Replacing side chains on a nanobody modelled against an McjB domain protein

The starting design is a 116-residue nanobody set against a microcin J25-processing protein McjB C-terminal domain-containing protein from Vibrionaceae, possibly just one domain of it.

Target sequence: MYEFSKIVREIFLENKENIDLPFFYSFPKNSCESASYFLAALLAQKFSGKEFFVVHGYKHSSDEHHYWVEVDGRVIDITADQFSNIREPIYGADCHPLEGKFFQDSKTEARQAFKHFNLVELERKKAVWRYISTLIEQRR

Starting nanobody: QLQLVESGGGLVQAGGSMRLSCAASGTISNYYFGWHRQAPGKQRELVAKIYDGRTNYDDSVKGRFTISRDNTKNTVYLQMNSLKVEDTAVYYCAAASVKYGSKEYWGQGTQVTVSS

Structure prediction before any mutation:
């Protein structure tokens, strides 16, 4: 699952200009919500024996939101390096290095999170899913 | 077609504050809004975005910049505090529709110059 998350991150970086999500060309910056929702859903589809969560963190002092994925109590954050004090993405850490900076606002199972993801209309969400899925298949 | 007009830019001393406005020609409720900036010789970068009350900030501006919107005035704001010389750039407002196949709309930009 961590190797797959690395592949998904590589695909996002290589195709950020073509992924039809608002402002996604800035990936990994300012894309943590959509990136985490898609990653968690892709992981849940591939690893059906595991339970993946989208975690929403909120920092009240700066009105700031951040999103990442959790599985087996471990962190996967493919946008963690948007923060100046984090050098690389996180693949399976026991705790988030920003723990205590962000209040955990919610933790939602990946398939339920993706069903309720409404940053774009349903047809656009489906099209982006198919595009990303095709890129994953072609990577092999 | 949505038209966007930025205002509020100008010259400010380091440590000062400035508020940018982005006036839209129509209803803004179904759009993501983002403030981008482009410094001389640099690539354009997204510094803040907002949709439905959810906000994201580039690490370089966190705690100093606040994006907000007023749906009744069809206007998006960028409050910039504790300005640094490194914040000097042309600032652009952009809107992206949530609808399938929609394109982005861009303002013409407003210059922000921070002097030491």
């Amino acid at each position: 699952m961590y190797e797959f998350s690395k592949i998904v991150r590589e695909i996002f970086l290589e195709n950020k200009e073509n992924i039809d999500l608002p402002f996604f060309y800035s990936f990994p910056k300012n894309s943590c919500e959509s990136a985490s929702y898609f990653l968690a859903a892709l992981l849940a589809q591939k690893f059906s024996g595991k339970e993946f969560f989208v975690v929403h963190g909120y920092k009240h002092s700066s009105d700031e939101h951040h999103y990442w994925v959790e599985v087996d109590g471990r962190v996967i954050d493919i946008t963690a390096d948007q923060f100046s004090n984090i050098r690389e993405p996180i693949y399976g850490a026991d705790c988030h290095p920003l723990e205590g900076k962000f209040f955990q606002d919610s933790k939602t199972e990946a398939r339920q999170a993706f069903k309720h993801f409404n940053l774009v209309e349903l047809e656009r969400k489906k099209a982006v899913w198919r595009y990303i899925s095709t890129l994953i298949e072609q990577r092999r | 077609q949505l038209q966007l007009v930025e205002s509020g830019g100008g010259l400010v001393q380091a440590g000062g504050s400035m508020r940018l406005s982005c006036a839209a020609s129509g209803t803004i409720s179904n759009y993501y809004f983002g403030w981008h900036r482009q410094a001389p010789g640099k690539q354009r970068e997204l510094v803040a975005k907002i949709y439905d009350g959810r906000t994201n900030y580039d690490d370089s501006v966190k705690g100093r910049f606040t994006i907000s919107r007023d749906n009744t005035k069809n206007t998006v704001y960028l409050q910039m505090n504790s300005l640094k010389v490194e914040d000097t750039a042309v600032y652009y407002c952009a809107a992206a529709s949530v609808k399938y196949g929609s394109k982005e709309y861009w303002g013409q930009g407003t210059q922000v110059t921070v002097s030491s």

Every structure and binding verdict here comes from a computed interface, and none has been checked by experiment. Numbering is sequential along each chain rather than by an antibody scheme, and residues belong to the nanobody unless marked as the target's.

The nanobody engages with its framework and all three binding loops (CDRs). Tyr32, His36, Leu46, Lys49, Ala94, Ala96 and Glu104 gather around target Phe23, while CDR3 runs past target Leu119, Glu121 and Arg124. Arg54, Asp58 and Lys62 form salt bridges with target Glu33, Lys29 and Glu64, respectively. Each mutant is built from and compared with the current lead, initially this design.

1. What verdict would you give Val98→Tyr + Lys99→His for binding the target? Neutral; predicted binding is about flat, and the starting design stays. In CDR3, Tyr98 keeps valine's backbone hydrogen bond with target Glu121 and extends its contact from target Leu119 across Asn118 to Glu121. His99, however, only grazes target Glu121 and loses lysine's backbone bond to target Arg124. Gains and losses may cancel.

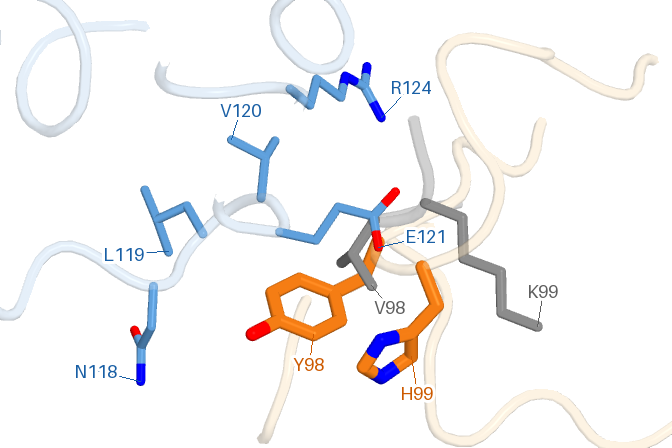
Val98→Tyr + Lys99→His beside target Asn118 to Glu121 and Arg124, with old side chains gray, new ones orange and target residues blue. The close-ups each come from a single predicted structure, whose polar contacts are dashed; the text counts only contacts that most of the models share.

2. What happens to binding if we go with Phe33→Leu + Lys99→Asp? It is predicted to improve, and this mutant becomes the current lead. Position 33 in CDR1 only brushes target Phe23, before and after. Asp99 keeps the backbone bond to target Arg124 but gives up contact with target Glu121, which Tyr100 picks up. An acid may suit the arginine's surroundings better than lysine does, though neither replacement is tested alone.

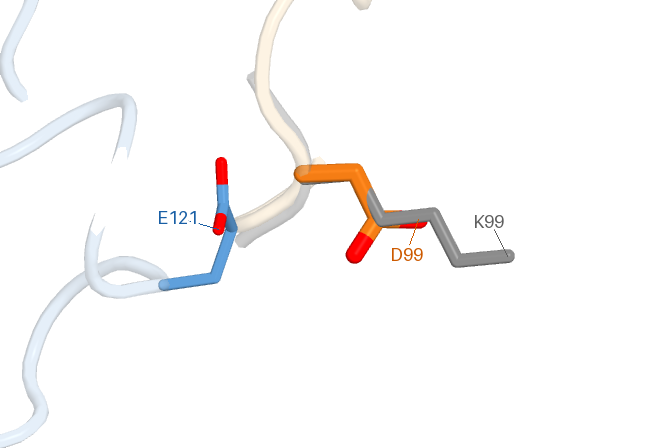
Lys99→Asp beside target Glu121.

3. Is the Tyr57→Trp + Glu104→Asn mutant predicted to be the better binder here? No, it is predicted to be far worse, and is dropped. In the current lead, Tyr57 of CDR2 skims target Asn30, while Glu104 of CDR3 rests against target Phe23 and hydrogen-bonds to its backbone. The mutant cannot be placed reliably. The shorter asparagine might miss that bond, or the bulky tryptophan might disturb CDR2.

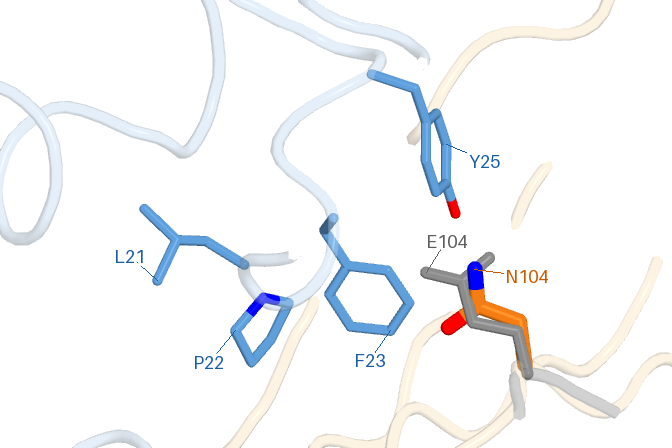
Glu104→Asn with target Leu21, Pro22, Phe23 and Tyr25.

4. Hypothetically, would Asn30→Thr + Tyr100→Lys + Gly101→Pro make this nanobody worse at binding or better? Better, by prediction, and all three are carried forward. Positions 30 in CDR1 and 101 in CDR3 make no lasting target contact in either form. Lys100 retains tyrosine's backbone bond to target Glu121 and lies along target Glu123 and Arg124, trading packing against target Glu121 for Ala127. Its positive charge may suit the nearby glutamates, and proline may stiffen the loop, but the credit cannot be divided.

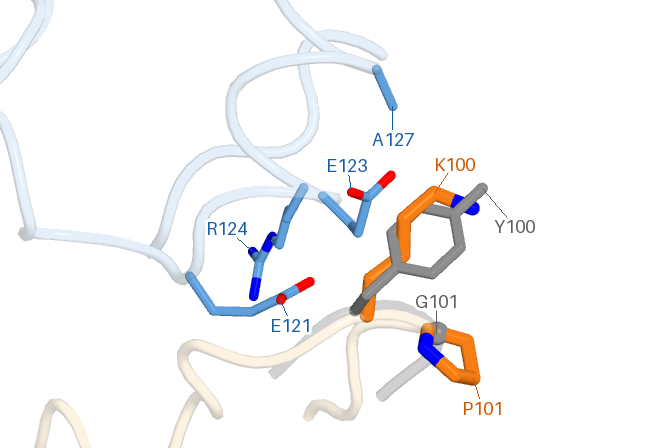
Tyr100→Lys + Gly101→Pro with target Glu121, Glu123, Arg124 and Ala127.

5. With Asp99→Lys + Lys100→Ser + Glu104→Ala, is binding tightened or loosened? Greatly loosened, by the look of the prediction, so the current lead stands. There, Asp99 bonds through its backbone to target Arg124, Lys100 lies along the target's helix, and Glu104 now only grazes target Phe23. No dependable arrangement emerges for the mutant. Reversing the charge at 99 and shortening the side chain at 100 are both plausible causes.

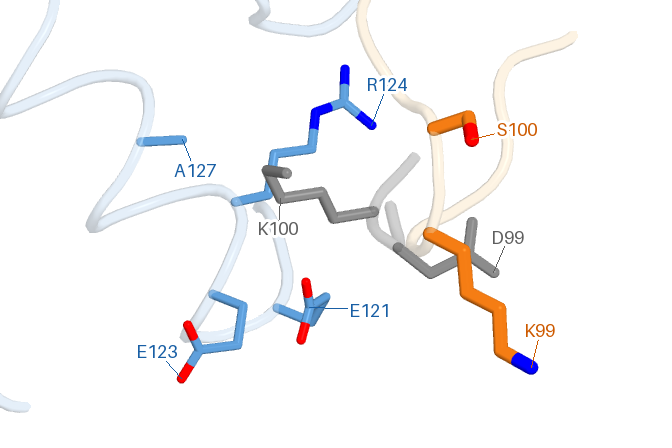
Asp99→Lys + Lys100→Ser, laid onto the current lead's pose, with target Glu121, Glu123, Arg124 and Ala127.

6. How would you judge Ser97→Glu + Lys100→Arg for binding? Strongly unfavourable; predicted binding falls sharply, and neither replacement is kept. Glu97 in CDR3 preserves serine's backbone bond to target Arg124. Arg100 only brushes that residue, losing lysine's backbone bond to target Glu121 and its fit against target Glu123 and Ala127. Positive charge alone seems insufficient at 100, although Glu97 may share the blame.

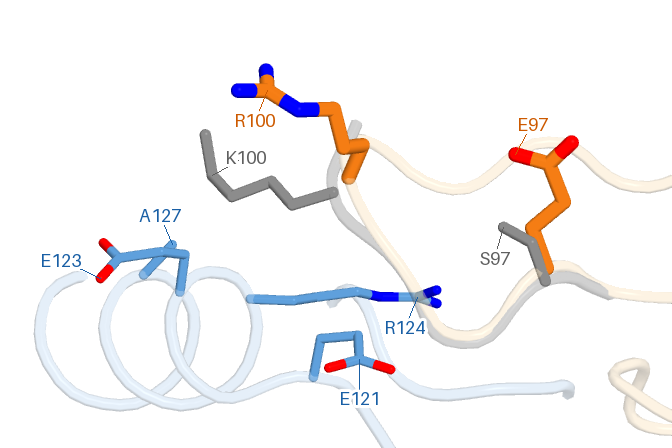
Ser97→Glu + Lys100→Arg with target Glu121, Glu123, Arg124 and Ala127.

7. What becomes of binding with Ala96→Val + Lys100→Asp? It is predicted to get much weaker, and the mutant is set aside. Ala96 of CDR3 sits against target Pro22 and Phe23, where a branched valine may not fit. Aspartate at 100 would also bring negative charge toward target Glu121 and Glu123. Both explanations are inferred from the current lead, since the mutant's placement is uncertain.

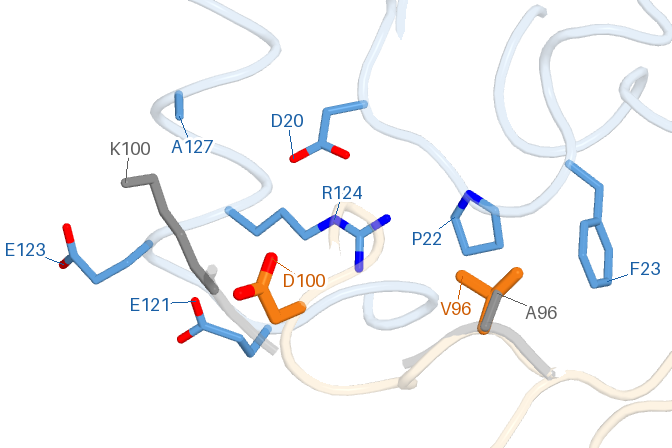
Ala96→Val + Lys100→Asp, laid onto the current lead's pose, near target Pro22, Phe23, Glu121 and Glu123.

8. Is Asp52→Gly + Val98→Ala predicted to give the better binder? Yes, it is predicted better and becomes the current lead. Neither residue at 52 in CDR2 holds a consistent target contact, and Ala98 keeps valine's backbone-to-backbone bond with target Glu121. Nearby, Lys100 shifts its packing from target Ala127 to Glu121. Smaller side chains may let the loops settle, but the contacts do not clearly explain the gain.

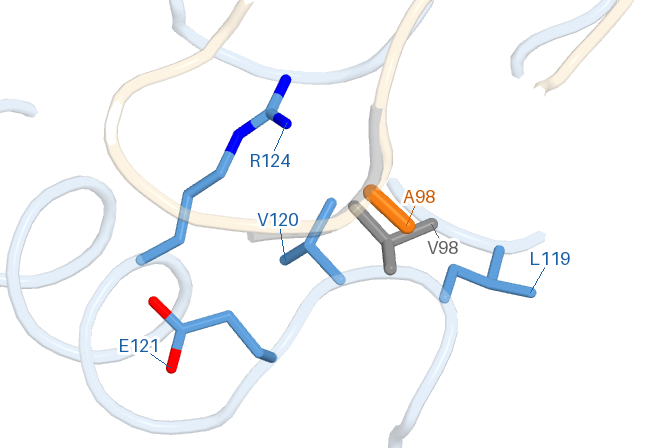
Val98→Ala with target Leu119, Val120, Glu121 and Arg124.

9. Would Ala96→Arg + Ser102→Arg make binding worse or better? Far worse, as computed, so both are discarded. In the current lead, Ala96 nestles against target Pro22 and Phe23, while Ser102 of CDR3 hydrogen-bonds to target Asp20 and touches target Arg124. The mutant yields no trustworthy complex. Arginine could be too large at 96, and at 102 it could be repelled by the target's arginine.

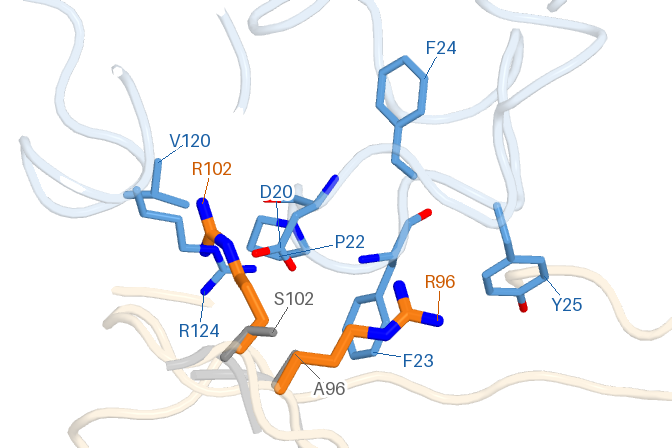
Ala96→Arg + Ser102→Arg, laid onto the current lead's pose, near target Asp20, Pro22, Phe23 and Arg124.

10. Does Arg54→Tyr + Ala96→Ile + Ser97→Tyr tighten or loosen binding? It loosens predicted binding greatly, and the current lead is retained. Arg54 in CDR2 forms a salt bridge with target Glu33, leans on target His65 and hydrogen-bonds to target Tyr67. Tyrosine cannot supply that charge. The other replacements add bulk where Ala96 meets target Phe23 and the Ser97 backbone meets target Arg124. Without a reliable placement, any of the three could be responsible.

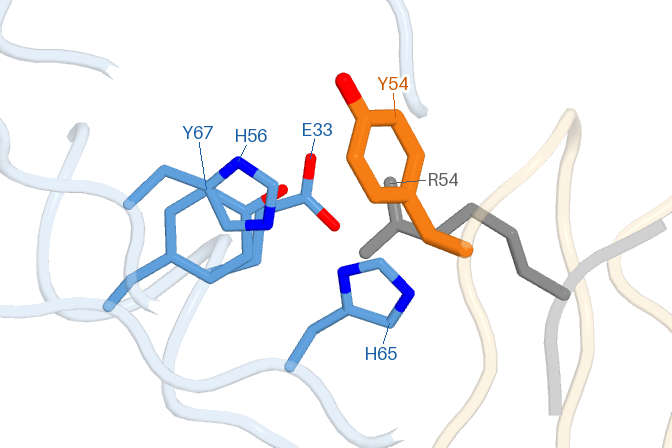
Arg54→Tyr with target Glu33, His56, His65 and Tyr67.

11. What is your verdict on Ala98→Val + Lys100→Ser? Unfavourable; modelled binding goes down, and the pair is not kept. Both positions retain their backbone bonds to target Glu121. Ser100 adds a hydrogen bond to that residue and removes a positive charge near target Arg130, but loses lysine's packing against target Glu121, Glu123 and Arg124. That packing may be worth more, although restoring valine could also contribute.

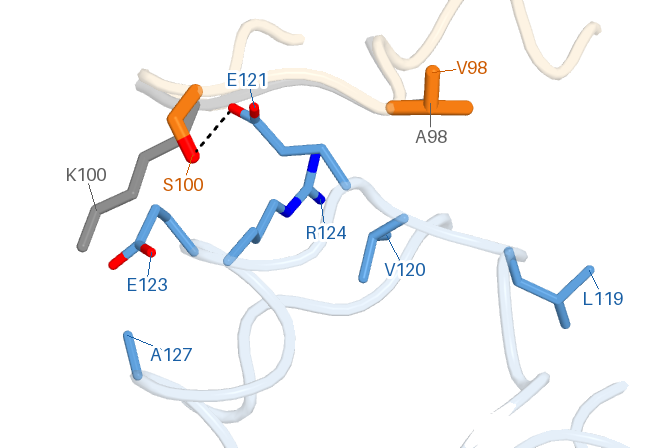
Ala98→Val + Lys100→Ser near target Leu119, Glu121, Glu123 and Arg124.

12. What happens to binding if we take Asp99→Lys + Lys100→Tyr? It gets much weaker in the prediction, leaving the current lead in place. With these starting residues restored, Lys99 rests on target Glu121, and the backbone bond to target Arg124 passes from position 99 to Tyr100. Position 100 loses its packing and its backbone bond to target Glu121, while Ser102 now reaches target Asp20 through its own backbone. The loop appears to sit better with aspartate followed by lysine.

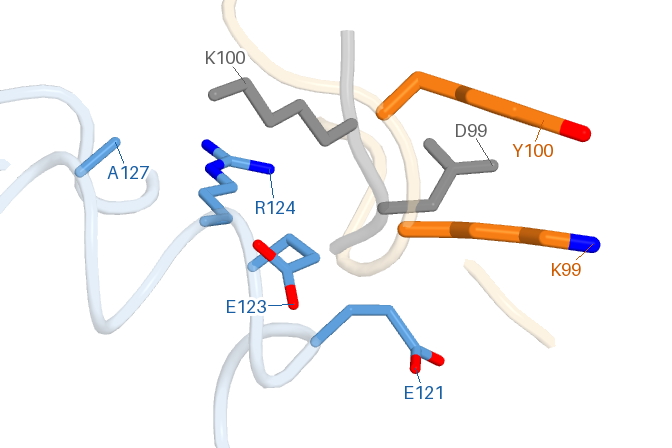
Asp99→Lys + Lys100→Tyr with target Glu121, Glu123, Arg124 and Ala127.

13. Is the Lys49→His + Ser97→Gln mutant expected to bind better? No, it is expected to bind far worse, and is dropped. Lys49 of CDR2 lies against target Phe23 and hydrogen-bonds to the backbone of target Asn30, a span that the shorter histidine may not cover. Gln97 might also disturb the backbone bond that serine makes to target Arg124. The mutant's position is too uncertain to tell.

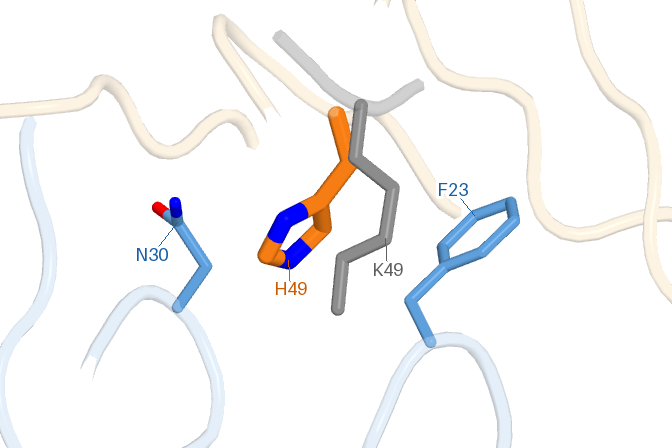
Lys49→His with target Phe23 and Asn30.

14. Would Arg54→Gly + Asn56→Asp + Ala98→Val leave the nanobody worse at binding or better? Much worse, by prediction, and none is adopted. Gly54 loses arginine's hold on target Glu33, His65 and Tyr67. Asp56 in CDR2 still touches target Asn30, and Val98 keeps the backbone bond with target Glu121. Elsewhere, Arg44 leaves target Tyr25 and Lys100 loses its packing against target Glu121. The missing arginine is the most visible suspect, though its effect is not isolated.

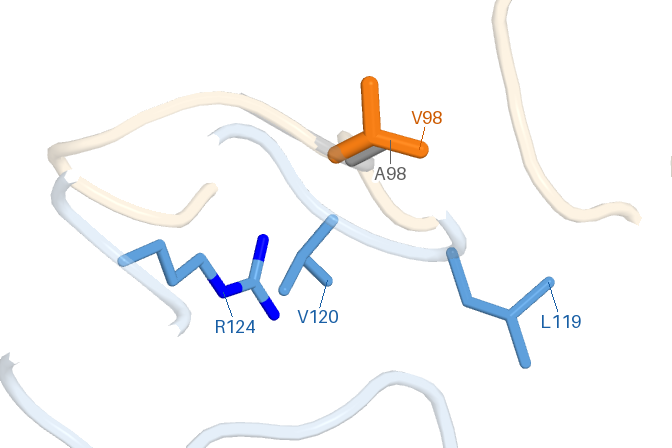
Ala98→Val with target Leu119, Val120 and Arg124.

15. With Lys49→Asn + Arg54→Ile + Asp99→Ser, is binding tighter or looser? Much looser, going by the model, so the current lead holds. The mutant finds no convincing placement. Asparagine may fall short of Lys49's reach to target Asn30, isoleucine cannot reproduce the salt bridge to target Glu33, and serine removes a negative charge near target Arg124. Their separate costs are unknown.

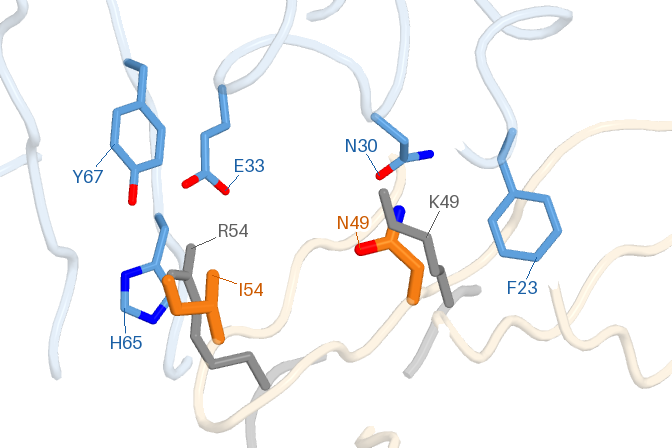
Lys49→Asn + Arg54→Ile with target Phe23, Asn30, Glu33, His65 and Tyr67.

The best design overall is mutant 8: QLQLVESGGGLVQAGGSMRLSCAASGTISTYYLGWHRQAPGKQRELVAKIYGGRTNYDDSVKGRFTISRDNTKNTVYLQMNSLKVEDTAVYYCAAASADKPSKEYWGQGTQVTVSS

It carries Asn30→Thr + Phe33→Leu + Asp52→Gly + Val98→Ala + Lys99→Asp + Tyr100→Lys + Gly101→Pro. Its interface is modelled with confidence, and it is predicted to bind far better than the starting design.

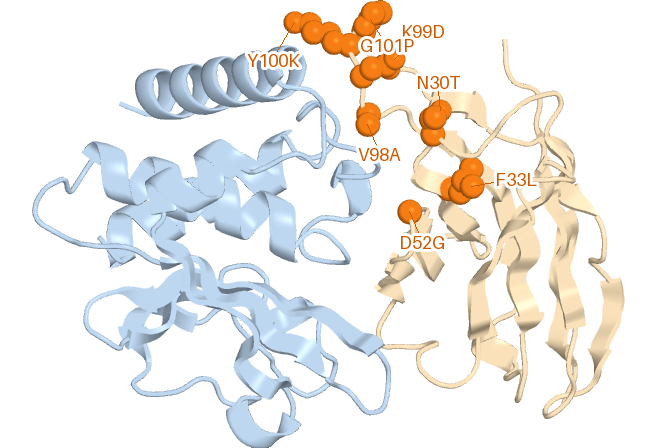
The final complex, with the target pale blue, the nanobody pale orange and side chains that differ from the start as orange spheres.

The predictions favour a binder that encloses target Phe23 with Tyr32, His36, Leu46, the long Lys49 and the small Ala94 and Ala96. Around that centre they favour complementary charges: Arg54 for target Glu33, Lys62 for target Glu64, and Glu45 and Asp58 for target Lys29. Asp59 adds hydrogen bonding to target Ser84. Of these positions, only 49, 54 and 96 are varied, so the case for the others rests on contacts alone.

Along target Glu121 and Arg124, the hydrogen bonds come from the backbone of positions 97 to 100. The favoured loop has small residues at 97 and 98, aspartate at 99, a long, flexible lysine at 100, proline at 101 and a small polar serine at 102 facing target Asp20.

The predictions argue against enlarging 96 or 97, removing the long basic side chains at 49 or 54, and exchanging Lys100, even for arginine. Because every mutant combines replacements, these preferences are patterns across mutants, and the share of any single position remains an inference.